# Fitting a minibinder to a DUF2299 domain-containing protein

The surface this binder covers is made of β-strands, neighbouring loops and a little helix, with hydrophobic side chains lying among charged ones. It belongs to a DUF2299 domain-containing protein from a Sulfolobales archaeon.

Target sequence: MASDAEVVNWFVELGMKVEKVTSGNYYFHITIGPPVGEGLKVSVLRKTPSSKYYVIAVNLDLPEDKLKERPELLTELKLDLLRMNVEFVFMPPDQEVPRTVQIAKLAFLDGLTSNEMLNLVTLVKNAAYLVLTRIYG

The starting design, an 87-residue helical minibinder: GILSESEIQQLTRLFYAIREAEDIDEISDDEIEEKLELFIKLVEVAVKRNGGKISTSEILGLLIAFILFPDDGGDDFKEFLERLKKQ

The predicted pose of the binder on its target:
């Protein structure tokens, strides 16, 4: 079973920027960014020492003007995220034009490997880039 | 509500299947019940917004974002929860 320290080392050894987040309510929270320059950061977190899974997540701010300009865009984004098999929610969920989207996966600790964690982080990151590309691209 | 008793039962099963209790960090039965009620209400809001339909990916997204691991920086998340609590 992987430890938090092992998870950190998996990404450090690949040359990723790993930063500890100390301002939240989570027992363990890091962000994983590109090895050089600036880019999208993916959160990997566990709420308590007893939590049996990691949450892997990205939160994206959505430009209200672009969503209003292209009414079909939200439907396209939902279809893209469904096809990528990621969990997601557009927020606020009671609003016609959302202002953010969270994209996430759970990674259960039992049997977790470096390859599985890397694949899930990459999946969430790629889903987030697809959203950004649809909006800005 | 717009959810049937059967749908509420399925959401309840999903909630407990994903949520785990830790021996040392176990929360009270009352707090668990409050989180379940919030989750059901969140799904109802999302279903109403989407014309009566919601995907499994969106249900799990709601569960993760609002119940298991709330967003640690989203003003929209916090503002929405405050509105929901006032209903």
């Amino acid at each position: 079973m992987a430890s938090d320290a092992e998870v950190v080392n998996w990404f450090v050894e690949l040359g990723m920027k790993v930063e500890k987040v100390t301002s939240g309510n989570y027992y363990f929270h890091i962000t994983i960014g590109p090895p050089v320059g600036e880019g999208l950061k993916v959160s990997v977190l566990r709420k308590t020492p007893s939590s049996k899974y990691y949450v892997i997540a990205v939160n994206l701010d959505l430009p209200e003007d672009k969503l209003k300009e292209r009414p079909e865009l939200l439907t396209e984004l939902k279809l893209d995220l469904l096809r990528m098999n990621v969990e997601f929610v557009f927020m606020p969920p009671d609003q016609e034009v959302p202002r953010t989207v969270q994209i996430a996966k759970l990674a259960f600790l039992d049997g977790l490997t470096s390859n599985e964690m890397l694949n899930l982080v990459t999946l969430v990151k790629n889903a987030a880039y697809l959203v950004l590309t649809r909006i800005y691209g | 509500g717009i959810l049937s008793e059967s749908e509420i039962q399925q959401l309840t099963r999903l909630f407990y299947a994903i949520r785990e209790a830790e021996d040392i960090d176990e929360i009270s039965d009352d707090e668990i019940e409050e989180k379940l009620e919030l989750f059901i209400k969140l799904v109802e809001v999302a279903v109403k917004r989407n014309g009566g339909k919601i995907s499994t990916s969106e249900i799990l997204g709601l569960l993760i974002a609002f119940i298991l691991f709330p967003d640690d920086g989203g003003d929209d998340f916090k503002e929405f929860l405050e509105r929901l609590k006032k209903q």

All structures and binding outcomes here are computed, and none has been checked by experiment. Each variant is made from the best design so far, the incumbent, and compared with it.

## D71S

What does swapping a loop aspartate for serine do? Predicted affinity stays about the same. D71 only brushes target Y26 and N59, while serine rests against Y26. Elsewhere, binder F66 loses target P93. The starting design stays.

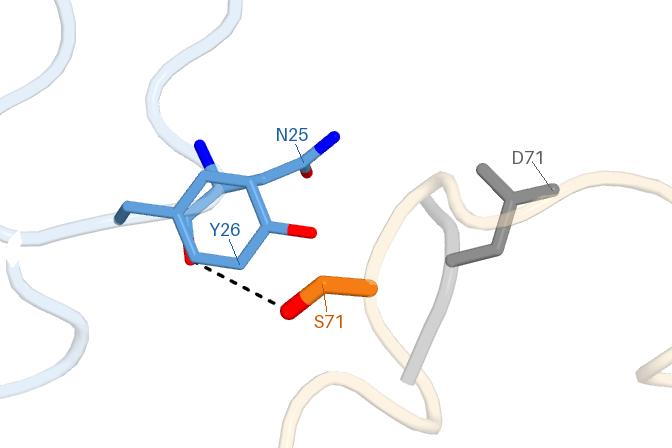
D71S near target N25 and Y26, with the old side chain gray, the new one orange and target residues blue. Throughout, dashed lines are the polar contacts of just the one model drawn; some don't hold up in repeat predictions, and the text doesn't count them.

## R49I

Can isoleucine stand in for arginine in helix 2? The variant is expected to bind about as well, and is not kept. Both side chains lie against target D94, Q95 and E96, suggesting that the positive charge adds little despite its acidic neighbours.

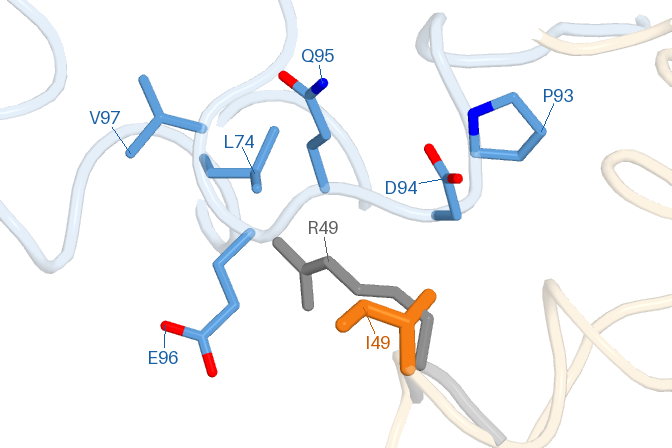
R49I beside target P93, D94, Q95 and E96.

## G61S/R83N

What about serine for glycine in helix 3, with asparagine for arginine in helix 4? Predicted affinity is far lower, and no reliable binding pose emerges. In the incumbent, G61 grazes target E87, F88 and V89, and R83 forms a salt bridge with target D94. Crowding the strand, losing the bridge or both could be responsible.

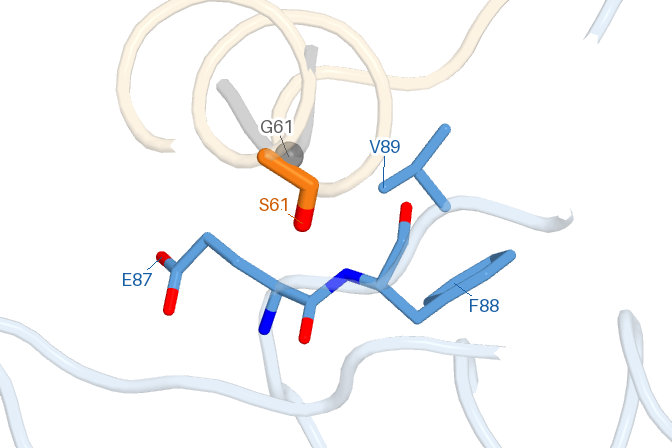
G61S with target E87, F88 and V89.

## L60M/F80L

How do methionine in helix 3 and leucine in helix 4 fare together? This variant is expected to be a stronger binder and becomes the incumbent. The partners are unchanged: target E87 for position 60, target P93 and D94 for position 80.

Elsewhere, binder I18 and A21 settle against target Y53, and A21 gains a backbone hydrogen bond with target K52. Binder K35 no longer sits near the like-charged target K47, while binder F66 loses target M91 and P93. The new side chains may let the helices seat better, but neither mutation can be credited alone.

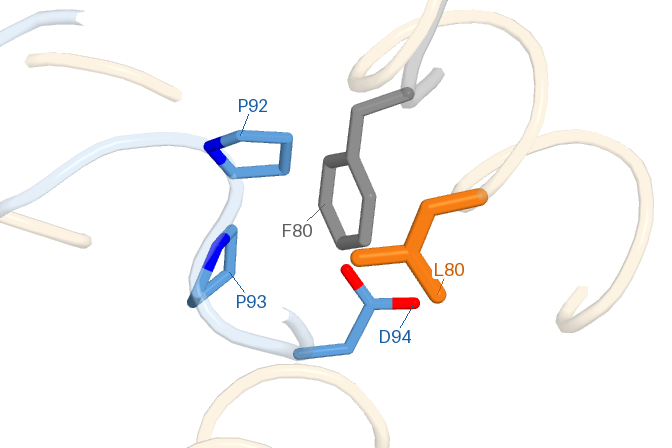
F80L beside target P92, P93 and D94.

## D23H

Does it matter if this loop aspartate becomes histidine? Predicted affinity hardly moves, and the incumbent stands. Either residue touches target S50 and hydrogen-bonds to it through the backbone, which may explain the indifference to the side chain.

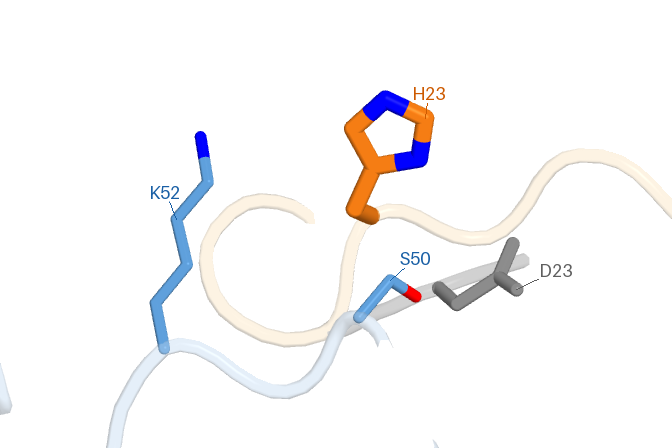
D23H near target S50 and K52.

## V45R

What happens when arginine replaces a valine in helix 2? A far weaker binder is expected. V45 lies against target D94, yet arginine finds no lasting partner, even in that acid. The pose shifts: binder I18 and A21 lose their hold on target K52 and Y53, and binder R19 approaches the like-charged target K47. New hydrogen bonds from binder D25 evidently do not compensate. Arginine may simply be too long here.

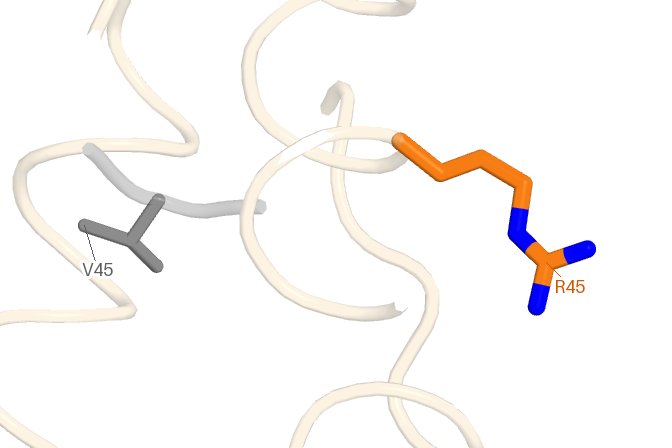
V45R, with no target residue near enough to be drawn.

## D71Y

And if loop position 71 takes a tyrosine? Predicted affinity is higher, and D71Y joins L60M/F80L in the incumbent. The aspartate has no consistent contact, whereas tyrosine lies against target M91 and T100. Since serine makes no difference in the starting design, the gain probably comes from the ring's reach and nonpolar surface more than from removing the charge.

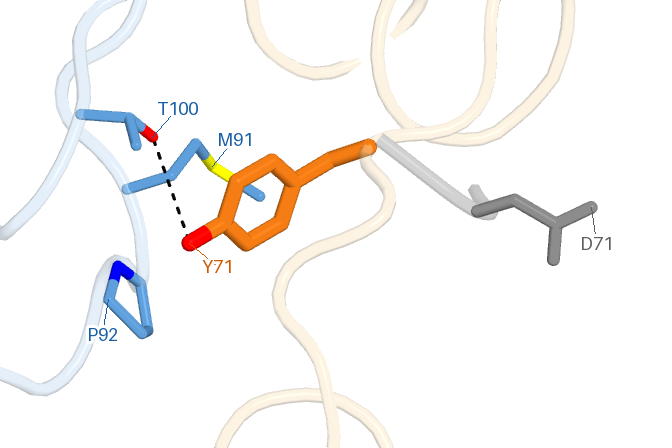
D71Y with target M91, P92 and T100.

## L80Y

What does tyrosine do at position 80 in helix 4? The variant is expected to be a weaker binder, so leucine stays. Tyrosine keeps leucine's partners, target P93 and D94, and adds P92, while binder S57 gains a hydrogen bond to the backbone of target V86. These contacts do not explain the decline.

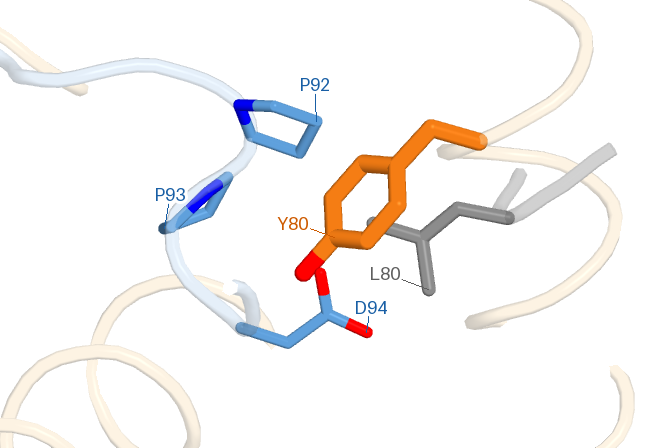
L80Y beside target P92, P93 and D94.

## L62Y/L80Y

What if that tyrosine comes with another, in helix 3? Predicted affinity is far lower, and the binder cannot be placed with confidence. In the incumbent, L62 rests on target V89, and L80 on target P93 and D94. L80Y alone costs less, which implicates L62Y or the combination, perhaps because the rings lack room.

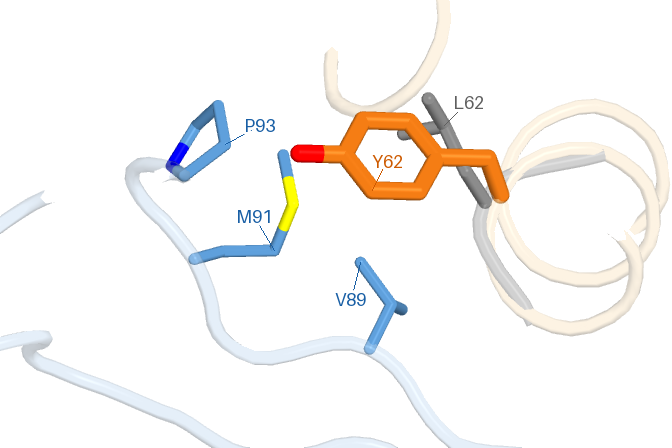
L62Y with target V89, M91 and P93.

## I18L/L62A

How does the design respond to leucine in helix 1 and alanine in helix 3? It is expected to be a much weaker binder. I18 touches target Y53 and makes a backbone hydrogen bond to it, but leucine only skims it. Alanine scarcely reaches target V89, the partner of L62. Contacts with target K52, D94 and R99 are also lost. Looser packing at either site could be the cause.

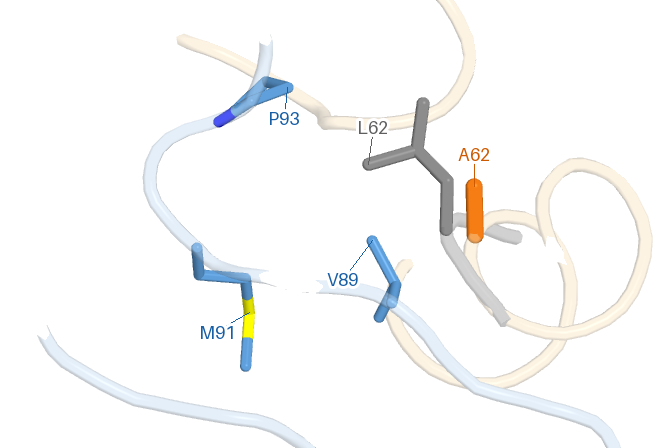
L62A with target V89, M91 and P93.

## I64R/Y71I

What comes of arginine in helix 3 and isoleucine in the following loop? Predicted affinity is much lower. I64 spans target E87, A104 and L106; arginine gains a salt bridge to E87 but gives up A104. I71 keeps target M91 and trades T100 for Q102. The new bridge apparently cannot offset the altered packing, though the two mutations cannot be separated.

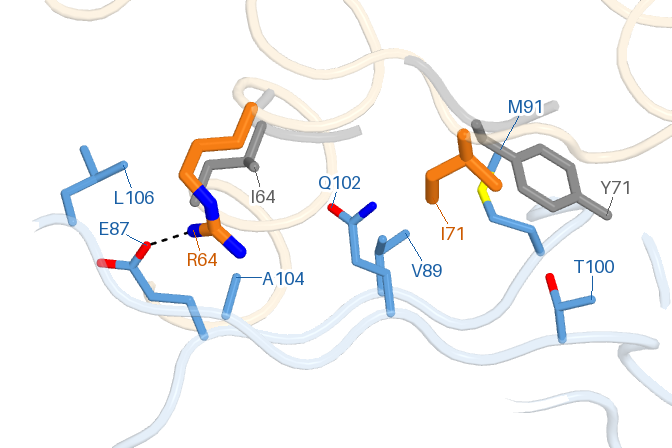
I64R/Y71I among target E87, M91, T100, Q102, A104 and L106.

## S4T

Does threonine for serine near the binder's N-terminus change anything? Expected binding is much the same, and the mutation is left behind. That fits a loop position where neither residue keeps in touch with the target, although binder E22 does stop resting on target Y53.

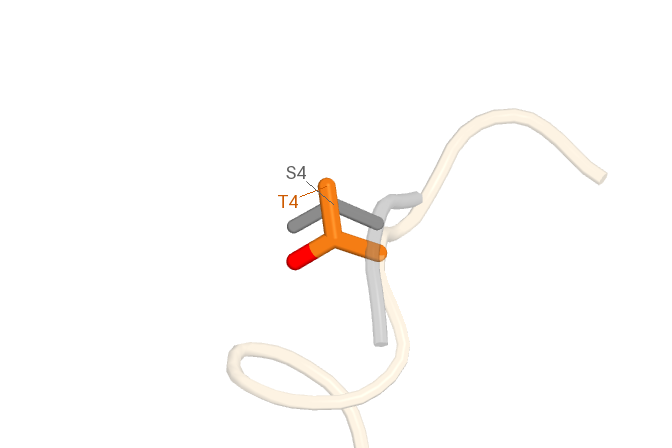
S4T, with no target residue close enough to show.

## E20D/E22D

What is the effect of shortening two glutamates in helix 1? Predicted affinity is about level, so the incumbent remains. E22 hydrogen-bonds to target T48, S50, S51 and Y53, whereas D22 merely brushes target K47 and T48. Position 20, however, goes from grazing target K52 to hydrogen-bonding with target S51, and binder S57 gains a bond to the backbone of target V86. Gains and losses may cancel.

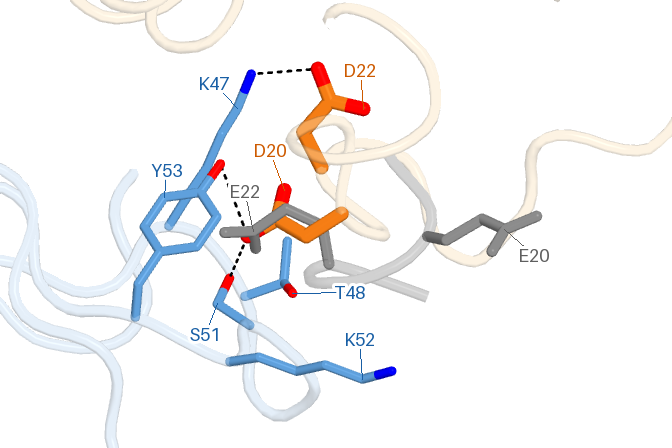
E20D/E22D near target K47, T48, S51, K52 and Y53.

## A21G/E58D

How about trimming one side chain each in helices 1 and 3? The prediction is a far weaker binder. Glycine makes backbone hydrogen bonds with target S51 and K52, but loses alanine's packing against K52 and Y53. Aspartate still touches target F88 but lacks glutamate's salt bridge to target K78. The backbone bond between binder S57 and target F88 also disappears. Either mutation could be to blame, and glycine may loosen its helix as well.

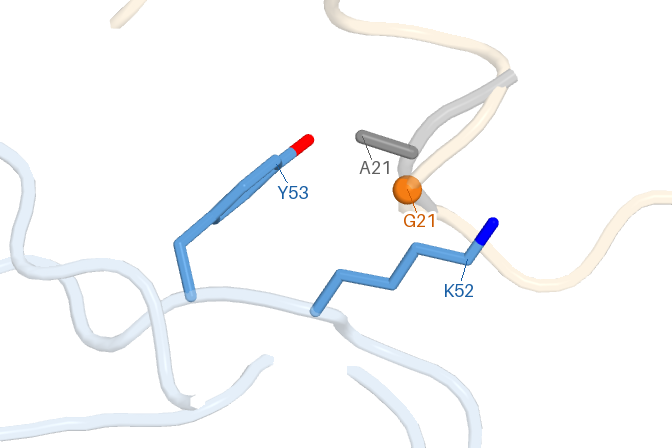
A21G beside target K52 and Y53.

## A65H

What follows when histidine replaces an alanine in helix 3? Predicted affinity falls sharply. Alanine lightly touches target V89, M91 and Q102; histidine presses on M91 and makes a backbone hydrogen bond to Q102. The pose shifts, however: binder D29 and I32 take over from A21 around target K52 and Y53, and binder V45 leaves target D94. The larger side chain seems to push the binder out of place.

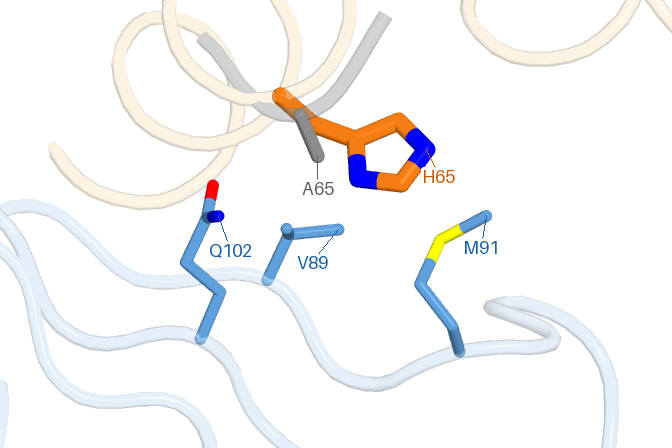
A65H with target V89, M91 and Q102.

## G61V/F77V

How do valines fare at these sites in helices 3 and 4? A much weaker binder is expected, with no trustworthy pose. In the incumbent, G61 sits close to target E87, F88, V89 and Q102, and F77 covers target M91 and P93. Valine plausibly adds too much bulk at the first site, leaves too little at the second, or both.

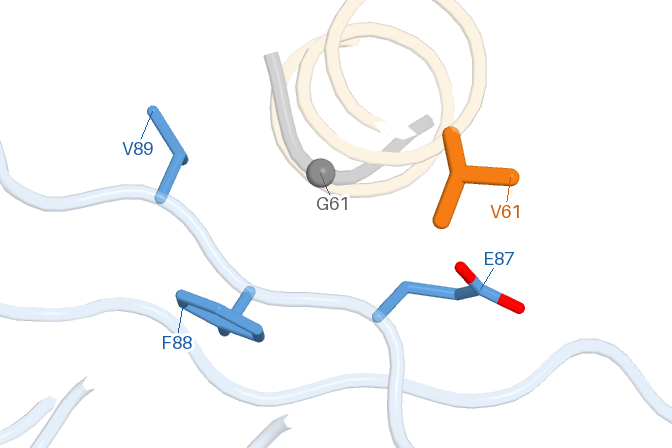
G61V with target E87, F88 and V89.

## G61D/L68T

What do two polar replacements in helix 3 bring? Predicted affinity is far lower, and the pose is again uncertain. Aspartate would put bulk and negative charge near target E87, where glycine has neither. Threonine would shrink the hydrophobic surface that L68 offers to target Y53 and V55. Either could account for the loss.

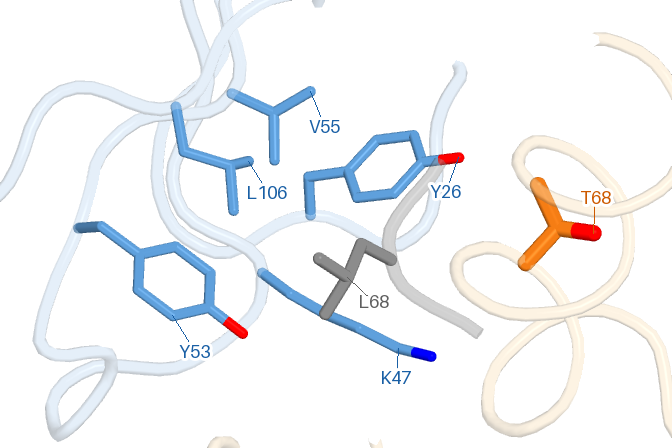
L68T among target Y26, K47, Y53, V55 and L106.

## The resulting design

The best design overall carries L60M/D71Y/F80L. Its modelled interface is confident, and it is expected to be a stronger binder than the start.

Its sequence: GILSESEIQQLTRLFYAIREAEDIDEISDDEIEEKLELFIKLVEVAVKRNGGKISTSEIMGLLIAFILFPYDGGDDFKELLERLKKQ

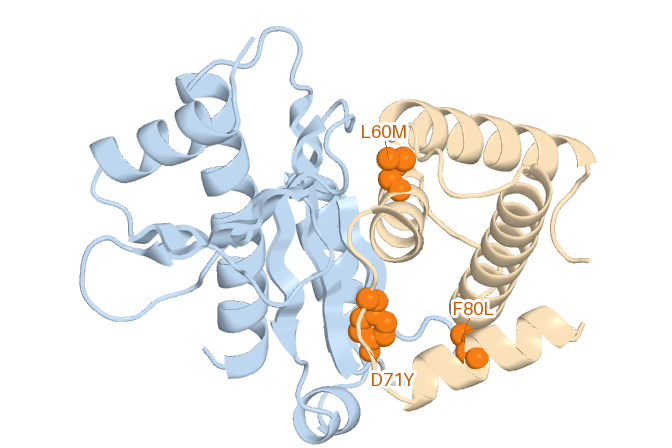
The whole final complex, with the target pale blue, the binder pale orange and the side chains of L60M/D71Y/F80L as orange spheres.

## What this target wants from a binder

The predictions favor hydrophobic side chains across the target's strands: binder M60 and I64 around target E87, A104 and L106, binder L62 on target V89, and binder I18, A21 and L68 around target Y53. Aromatic loop residues extend the patch, with binder F69 against target Y26 and L45, and binder Y71, the only gain traced to a single mutation, against target M91 and T100. Binder V45, F77 and L80 cover the target loop around P93 and D94, where leucine is preferred to tyrosine at position 80.

The favored design also keeps backbone hydrogen bonds from binder A21 and S57 to target K52 and F88, and salt bridges from binder E58, D76 and R83 to target K78, R99 and D94, respectively. Binder positions 4, 20, 22, 23 and 49 tolerate the replacements tried.

The predictions argue against arginine at binder position 45 and histidine at 65. They also suggest keeping glycine at 61, leucine at 62 and isoleucine at 64, though that evidence comes from paired mutations. On this surface, an added contact or salt bridge does not by itself mean higher predicted affinity.